A nanobody against uroporphyrin-III C-methyltransferase

A protein surface that mixes nonpolar side chains, exposed backbone and charged loops sets its partner a problem. Covering the nonpolar groups pays only if the shapes fit, and polar groups that lose their water need something in return. The target here, uroporphyrin-III C-methyltransferase from Alphaproteobacteria, presents such a surface to a nanobody. Every structure and every gain or loss in binding described here is computed, not measured.

Target sequence: MARFPLIVARVYDPPESMVGAHLLVDRLWPRGISKARLRPDDWPKEVTPSTALRQWLHADPGRWPEFRERYEAELAANPAAVERCLDWCRKGPVTLLTAAHDRDHNHAVVLRDWLDARL

Starting nanobody: EVQLVESGGGLVKPGGSLRLSCAASGFTASDFVNFWFRQAPGKEREFVSAINQKGDILYADSVKGRFTISRDNAKNSLYLQMNSLRAEDTAVYYCVTLWRRPTRHKVYWGQGTLVTVSS

This is the structural model for those sequences.
Amino acid sequence: MARFPLIVARVYDPPESMVGAHLLVDRLWPRGISKARLRPDDWPKEVTPSTALRQWLHADPGRWPEFRERYEAELAANPAAVERCLDWCRKGPVTLLTAAHDRDHNHAVVLRDWLDARL
Amino acid sequence: EVQLVESGGGLVKPGGSLRLSCAASGFTASDFVNFWFRQAPGKEREFVSAINQKGDILYADSVKGRFTISRDNAKNSLYLQMNSLRAEDTAVYYCVTLWRRPTRHKVYWGQGTLVTVSS
Repeated sequence: MARFPLIVARVYDPPESMVGAHLLVDRLWPRGISKARLRPDDWPKEVTPSTALRQWLHADPGRWPEFRERYEAELAANPAAVERCLDWCRKGPVTLLTAAHDRDHNHAVVLRDWLDARL
Repeated sequence: EVQLVESGGGLVKPGGSLRLSCAASGFTASDFVNFWFRQAPGKEREFVSAINQKGDILYADSVKGRFTISRDNAKNSLYLQMNSLRAEDTAVYYCVTLWRRPTRHKVYWGQGTLVTVSS
């Protein structure tokens, strides 16, 4: 369990709902928000799901249980990208930012749980 | 109604001490992660310290060894003892509570108390 809070928020949420360092964890820049407005502290693209995996889930959201397993396998195979995120978490609270519409079933929730288990 | 009310701010000389208080109402503070954050003029909000439900405590590197967070469950209150104050500690200090659920969260902020460290 993380010693500092590690939470997920949408990039469109009010800043008051966020804490600590802001990490953008989408591969693509979110629509409708400028870099000057969002100002993430880091954009670790390498930790995000592969393009193929992201598109695979997009085609059928019912694939969520299998997506979770496949993304966890990608995370296990990419320790350098995971460590980049863990370094932020060790310094203080972290908010993982995503544009994903489904707040319950998205990659940022999987990443949060993955990081939290290793802190 | 969830409320967080900070007090104890004021003007203090470098090297001095202040004790900030945060009275929580409408919820039990020990059920959630509680924080102190601060915001210096012209700067973004900065993590200062946290205490979680189990009583684990975290500090930002900039305040470690000088500041002490505590919680009094009987008074439903959070405290920040600030020693060896420096000009760079000048900020509005906020009491903050994070209500985290498996996939969602809510962040409550107090209105803040001003600390000025000046010769």

Numbering runs sequentially along each chain and follows no antibody scheme. Each round alters the template, the best design so far, and is compared with it.

The first round puts valine in place of Arg100 and methionine in place of His105, both in the binder's CDR3. Arg100 hydrogen-bonds to the backbone of target Leu6, while His105 lies against target Ile7 and Ala9 and bonds to the backbone of Val8 and Ser17. Predicted binding is greatly reduced, and no reliable pose emerges. Neither new side chain can replace those hydrogen bonds, a plausible cause, though the two effects cannot be separated.

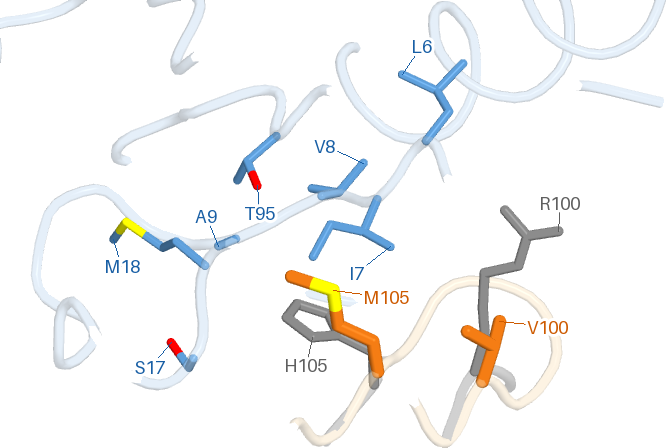
Val100 and Met105, laid onto the template's pose near target Leu6, Ile7 and Ser17, with old side chains gray, new ones orange and target residues blue. Dashes in these pictures mark polar contacts in a single prediction; only those that persist from model to model count as bonds in the text.

Next comes tyrosine in place of Arg104, a CDR3 residue that forms a salt bridge with target Asp104. The variant ranks lower. Its placement is uncertain, but a neutral ring cannot keep the charge pair, which may matter in this template.

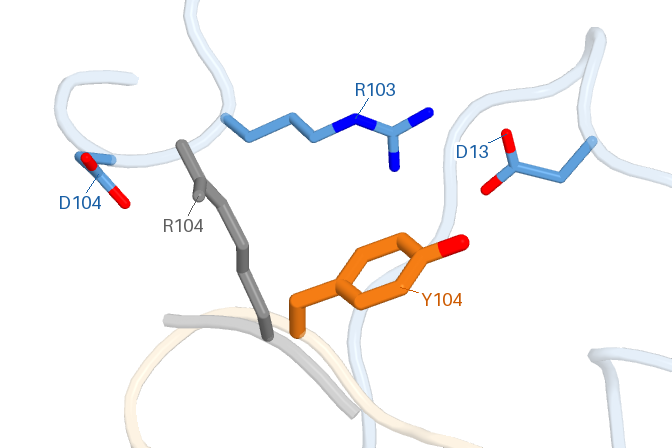
Tyrosine in place of binder Arg104, with target Asp13, Arg103 and Asp104.

Binder Thr103 touches the same target aspartate and hydrogen-bonds to it. Valine in place of Thr103 is computed to be unfavorable, with no dependable geometry. Since valine has nearly the same shape, the missing hydroxyl is the likely cost.

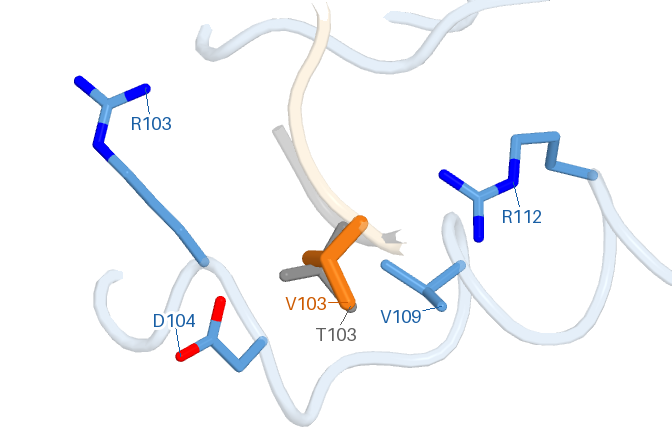
Valine in place of binder Thr103, with target Arg103, Asp104 and Arg112.

In CDR2, glutamate is tried in place of Leu58, which rests against target Phe4. It comes out behind in the prediction. The pose is unresolved, though a carboxylate is presumably a poor neighbor for a phenyl ring.

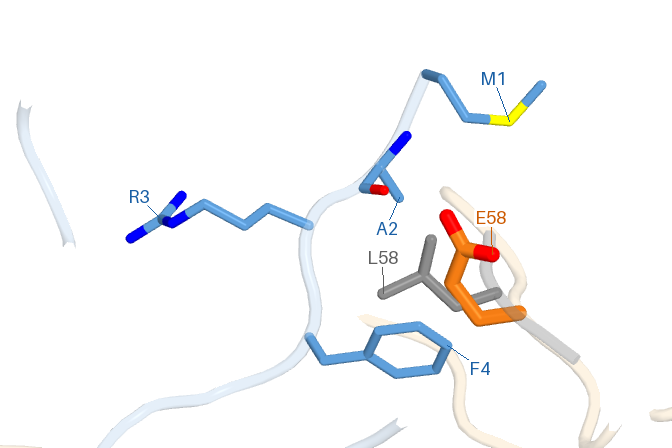
Glutamate in place of Leu58, with target Met1 through Phe4.

The fifth round combines two CDR3 changes, phenylalanine in place of Leu98 and aspartate in place of Arg101. Leu98 sits on target Pro5 and Ile7, whereas Arg101 only grazes target Arg112. The pair ranks far lower and cannot be placed with confidence. Crowding by the ring, the reversed charge, or both could be responsible.

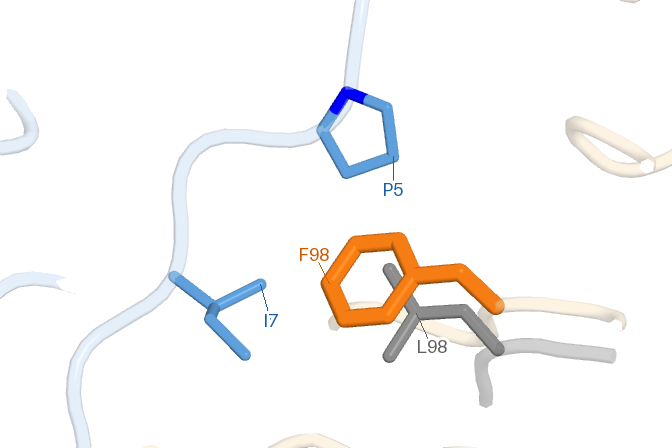
Phenylalanine in place of Leu98, with target Pro5 and Ile7.

Tyrosine in place of Phe35 then accompanies threonine in place of Val107. Phe35, in CDR1, covers target Pro5 and Pro93, and Val107, in CDR3, meets target Ser17 and Val19. Predicted binding is reduced, and the pose is doubtful. Each change brings a hydroxyl to a largely nonpolar contact, where either might shed water without finding a partner.

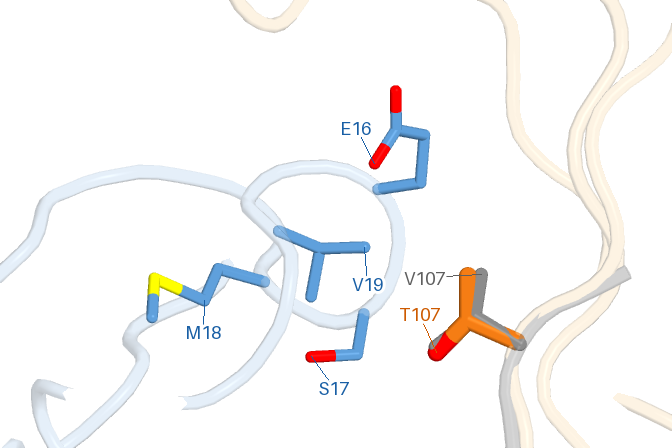
Threonine in place of Val107, with target Glu16 through Val19.

Another round puts isoleucine in place of Leu58, beside target Phe4, and glutamine in place of Arg104, the partner of target Asp104. The combination is computed to be unfavorable. No trustworthy structure results, so the lost charge and the altered branching both remain suspects.

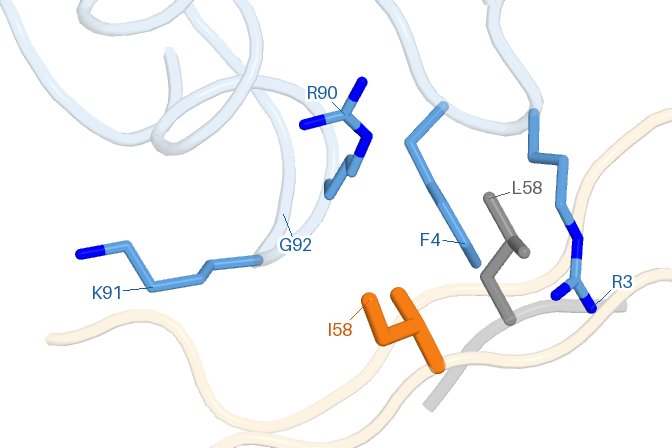
Isoleucine in place of Leu58, with target Arg3, Phe4 and Gly92.

Glutamine in place of Leu58 offers target Phe4 a neutral amide instead of a hydrocarbon. This variant falls far behind in the prediction, again without a settled pose. Negative charge therefore seems not to be the only difficulty here, though nothing shows why glutamine fares worse than glutamate.

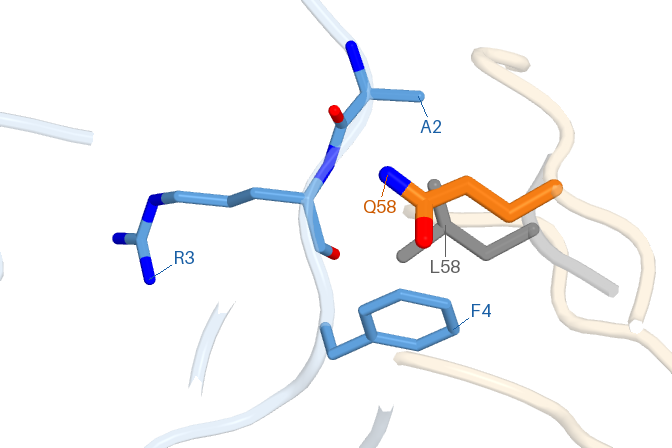
Glutamine in place of Leu58, with target Ala2, Arg3 and Phe4.

The ninth round, still on the starting design, puts glutamine in place of Arg100, which bonds to the backbone of target Leu6. The modelled interface improves, and Gln100 enters the template. It keeps that hydrogen bond and also lies against target Ile7. A shorter, uncharged side chain probably satisfies this strand at a lower cost of burial.

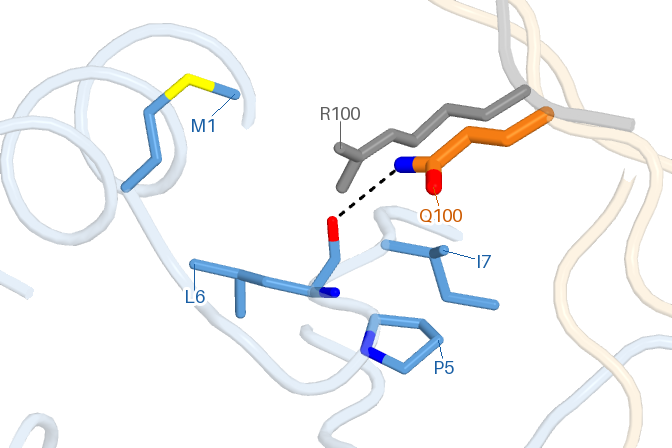
Glutamine in place of Arg100, with target Pro5, Leu6 and Ile7.

Glycine in place of Leu58 removes the side chain that meets target Phe4. Predicted binding is greatly improved, and the change is carried forward. Gly58 hardly reaches Phe4, but the binder's framework gains contacts, Phe37 with target Gly20 and Phe47 with target Gly92. Removing bulk seems to let the nanobody settle closer, which glutamate, glutamine and isoleucine would not allow.

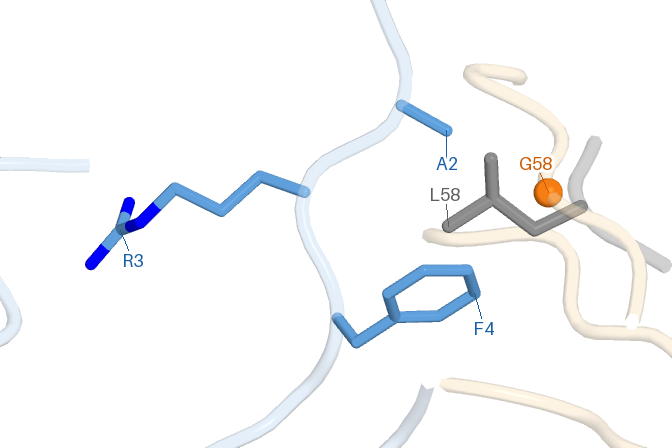
Glycine in place of Leu58, with target Ala2, Arg3 and Phe4.

Phenylalanine is then tried in place of His105, whose ring contacts target Ile7 and Ala9 and bonds to the backbone of Val8 and Ser17. The modelled interface deteriorates sharply. The new ring touches target Ile7, Ala9 and Ser17 but makes no hydrogen bonds. That loss apparently outweighs any relief from ending a close approach between two positive charges, binder Arg104 and target Arg103.

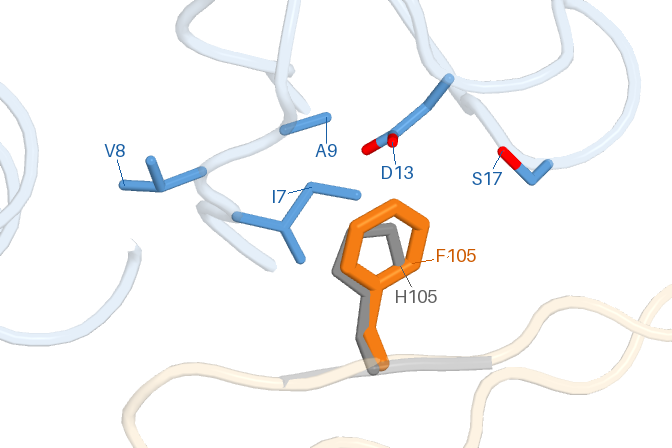
Phenylalanine in place of His105, with target Ile7, Val8, Ala9 and Ser17.

Ala50, in the binder's CDR2, only brushes target Phe4. With glutamate in its place, the design ranks far lower and has no credible pose. A larger, charged group may be hard to accommodate beside that ring.

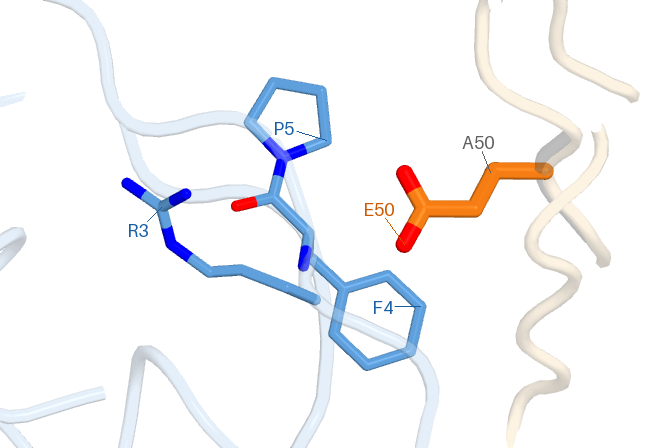
Glutamate in place of Ala50, laid onto the template's pose near target Arg3, Phe4 and Pro5.

The next round pairs proline in place of Ile57 with tyrosine in place of Arg104. Ile57, in CDR2, has no persistent target contact, while Arg104 bridges to target Asp104 but also presses against the like-charged target Arg103. The pair comes out ahead in the prediction, and both changes join the template. The backbone of Pro57 hydrogen-bonds to that of target Met1. Tyr104 makes no lasting contact, binder Thr103 loses its bond to target Asp104, and binder His105 leaves target Ala9. Proline may hold its backbone in a useful shape. Tyrosine alone ranks lower in the second round, but on a different template, so neither change can take sole credit.

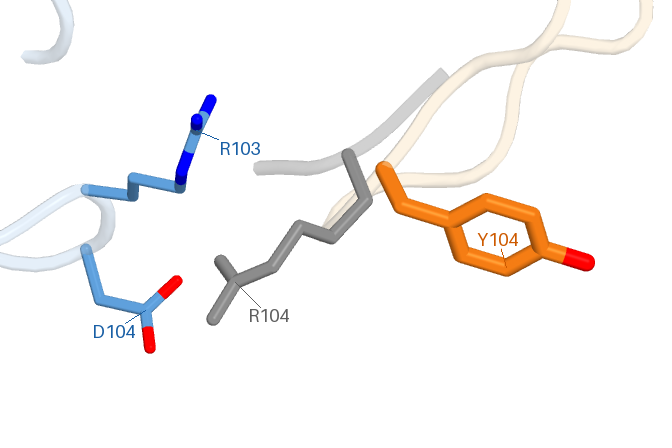
Tyrosine in place of binder Arg104, with target Arg103 and Asp104.

Glutamate in place of Asp56 follows, together with arginine in place of Gly58. Both old residues lightly touch target Met1, and the glycine also skims Phe4. Predicted binding is much reduced. Glu56 grazes target Ala2, while Arg58 bonds to the Ala2 backbone and lies against Ala2 and Phe4. Binder His105 regains target Val8 and Ala9, but binder Ala50 and Asn52 lose target Met1, and Ala50 also loses Phe4. Bulk at position 58 plausibly displaces the target's N-terminus, although the glutamate may contribute.

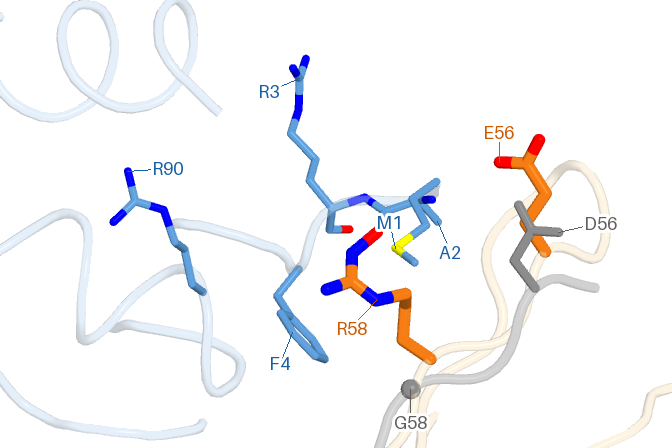
Glutamate in place of Asp56 and arginine in place of Gly58, with target Met1 through Phe4.

In CDR1, threonine goes in place of Val33, which leans on target Pro5. Predicted binding is essentially unchanged, and the template keeps valine. Threonine makes the same contact, suggesting that shape counts for more than polarity here.

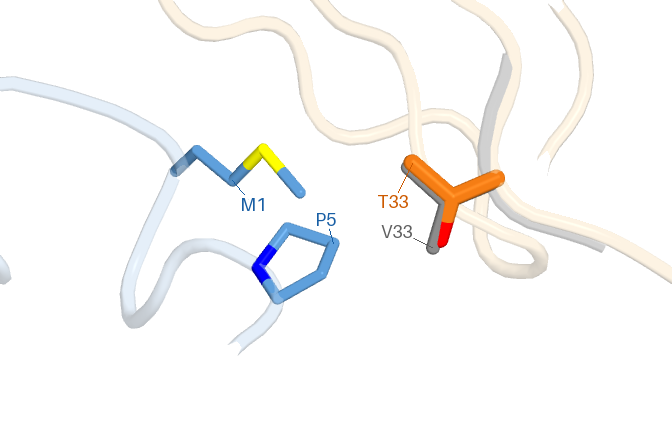
Threonine in place of Val33, with target Met1 and Pro5.

Glutamine in place of Ala50 is combined with tyrosine in place of Asp56. Ala50 now nestles against target Met1 and Phe4, and Asp56 just reaches Met1. The changes are computed to be strongly unfavorable. Gln50 bonds to the backbone of target Arg3 and touches Phe4, and Tyr56 brushes target Ala2, but binder Asn52 and Pro57 both lose hold of target Met1. Either larger residue could be pushing the N-terminus aside.

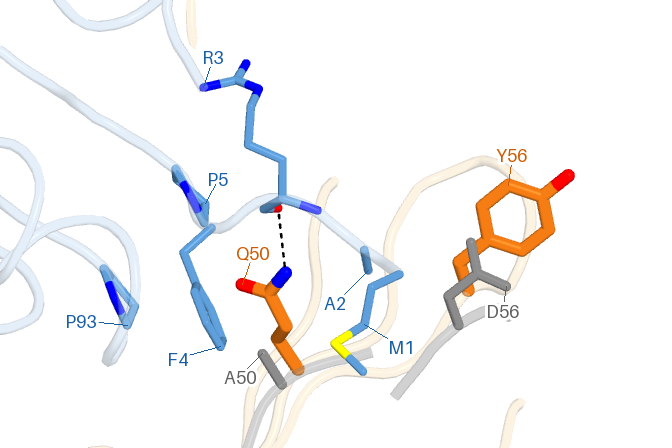
Glutamine in place of Ala50 and tyrosine in place of Asp56, with target Met1 through Pro5.

The best design overall carries Pro57, Gly58, Gln100 and Tyr104. It ranks far higher than the starting nanobody, and its interface is predicted with confidence.

Final nanobody: EVQLVESGGGLVKPGGSLRLSCAASGFTASDFVNFWFRQAPGKEREFVSAINQKGDPGYADSVKGRFTISRDNAKNSLYLQMNSLRAEDTAVYYCVTLWQRPTYHKVYWGQGTLVTVSS

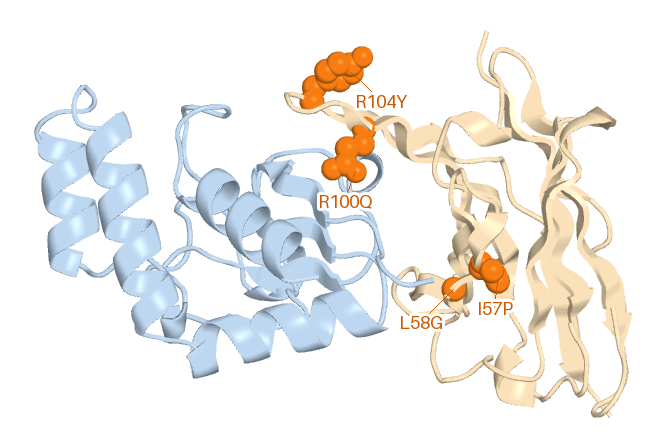
The whole final complex, with the target pale blue, the binder pale orange and side chains that differ from the start as orange spheres.

The predictions favor a binder that covers the target's N-terminal segment and neighboring loops with nonpolar side chains. Binder Val33, Phe35 and Leu98 gather around target Pro5, with threonine tolerated at position 33. Binder Phe47 covers target Phe4, Gly92 and Pro93, and binder Phe37 and Val107 meet target Val19. Polar groups are favored where they satisfy target backbone, as binder Gln100 does at Leu6 and His105 at Ser17. The modelled framework adds two untested links, a hydrogen bond from Trp109 to the backbone of target Glu16 and a salt bridge from Glu44 to target Arg39. The salt bridge from binder position 104 appears dispensable in the later design with Pro57, though not in the starting one.

In CDR2 the predictions favor room for target Met1 and Phe4, with alanine at 50, glycine at 58 and a backbone hydrogen bond from position 57. They argue against long or charged side chains at 50 and 58, even ones that make new contacts, and against a ring at 105 that cannot hydrogen-bond. More tentatively, since the changes come in pairs, they discourage extra bulk at 98 and added hydroxyls at 35 and 107.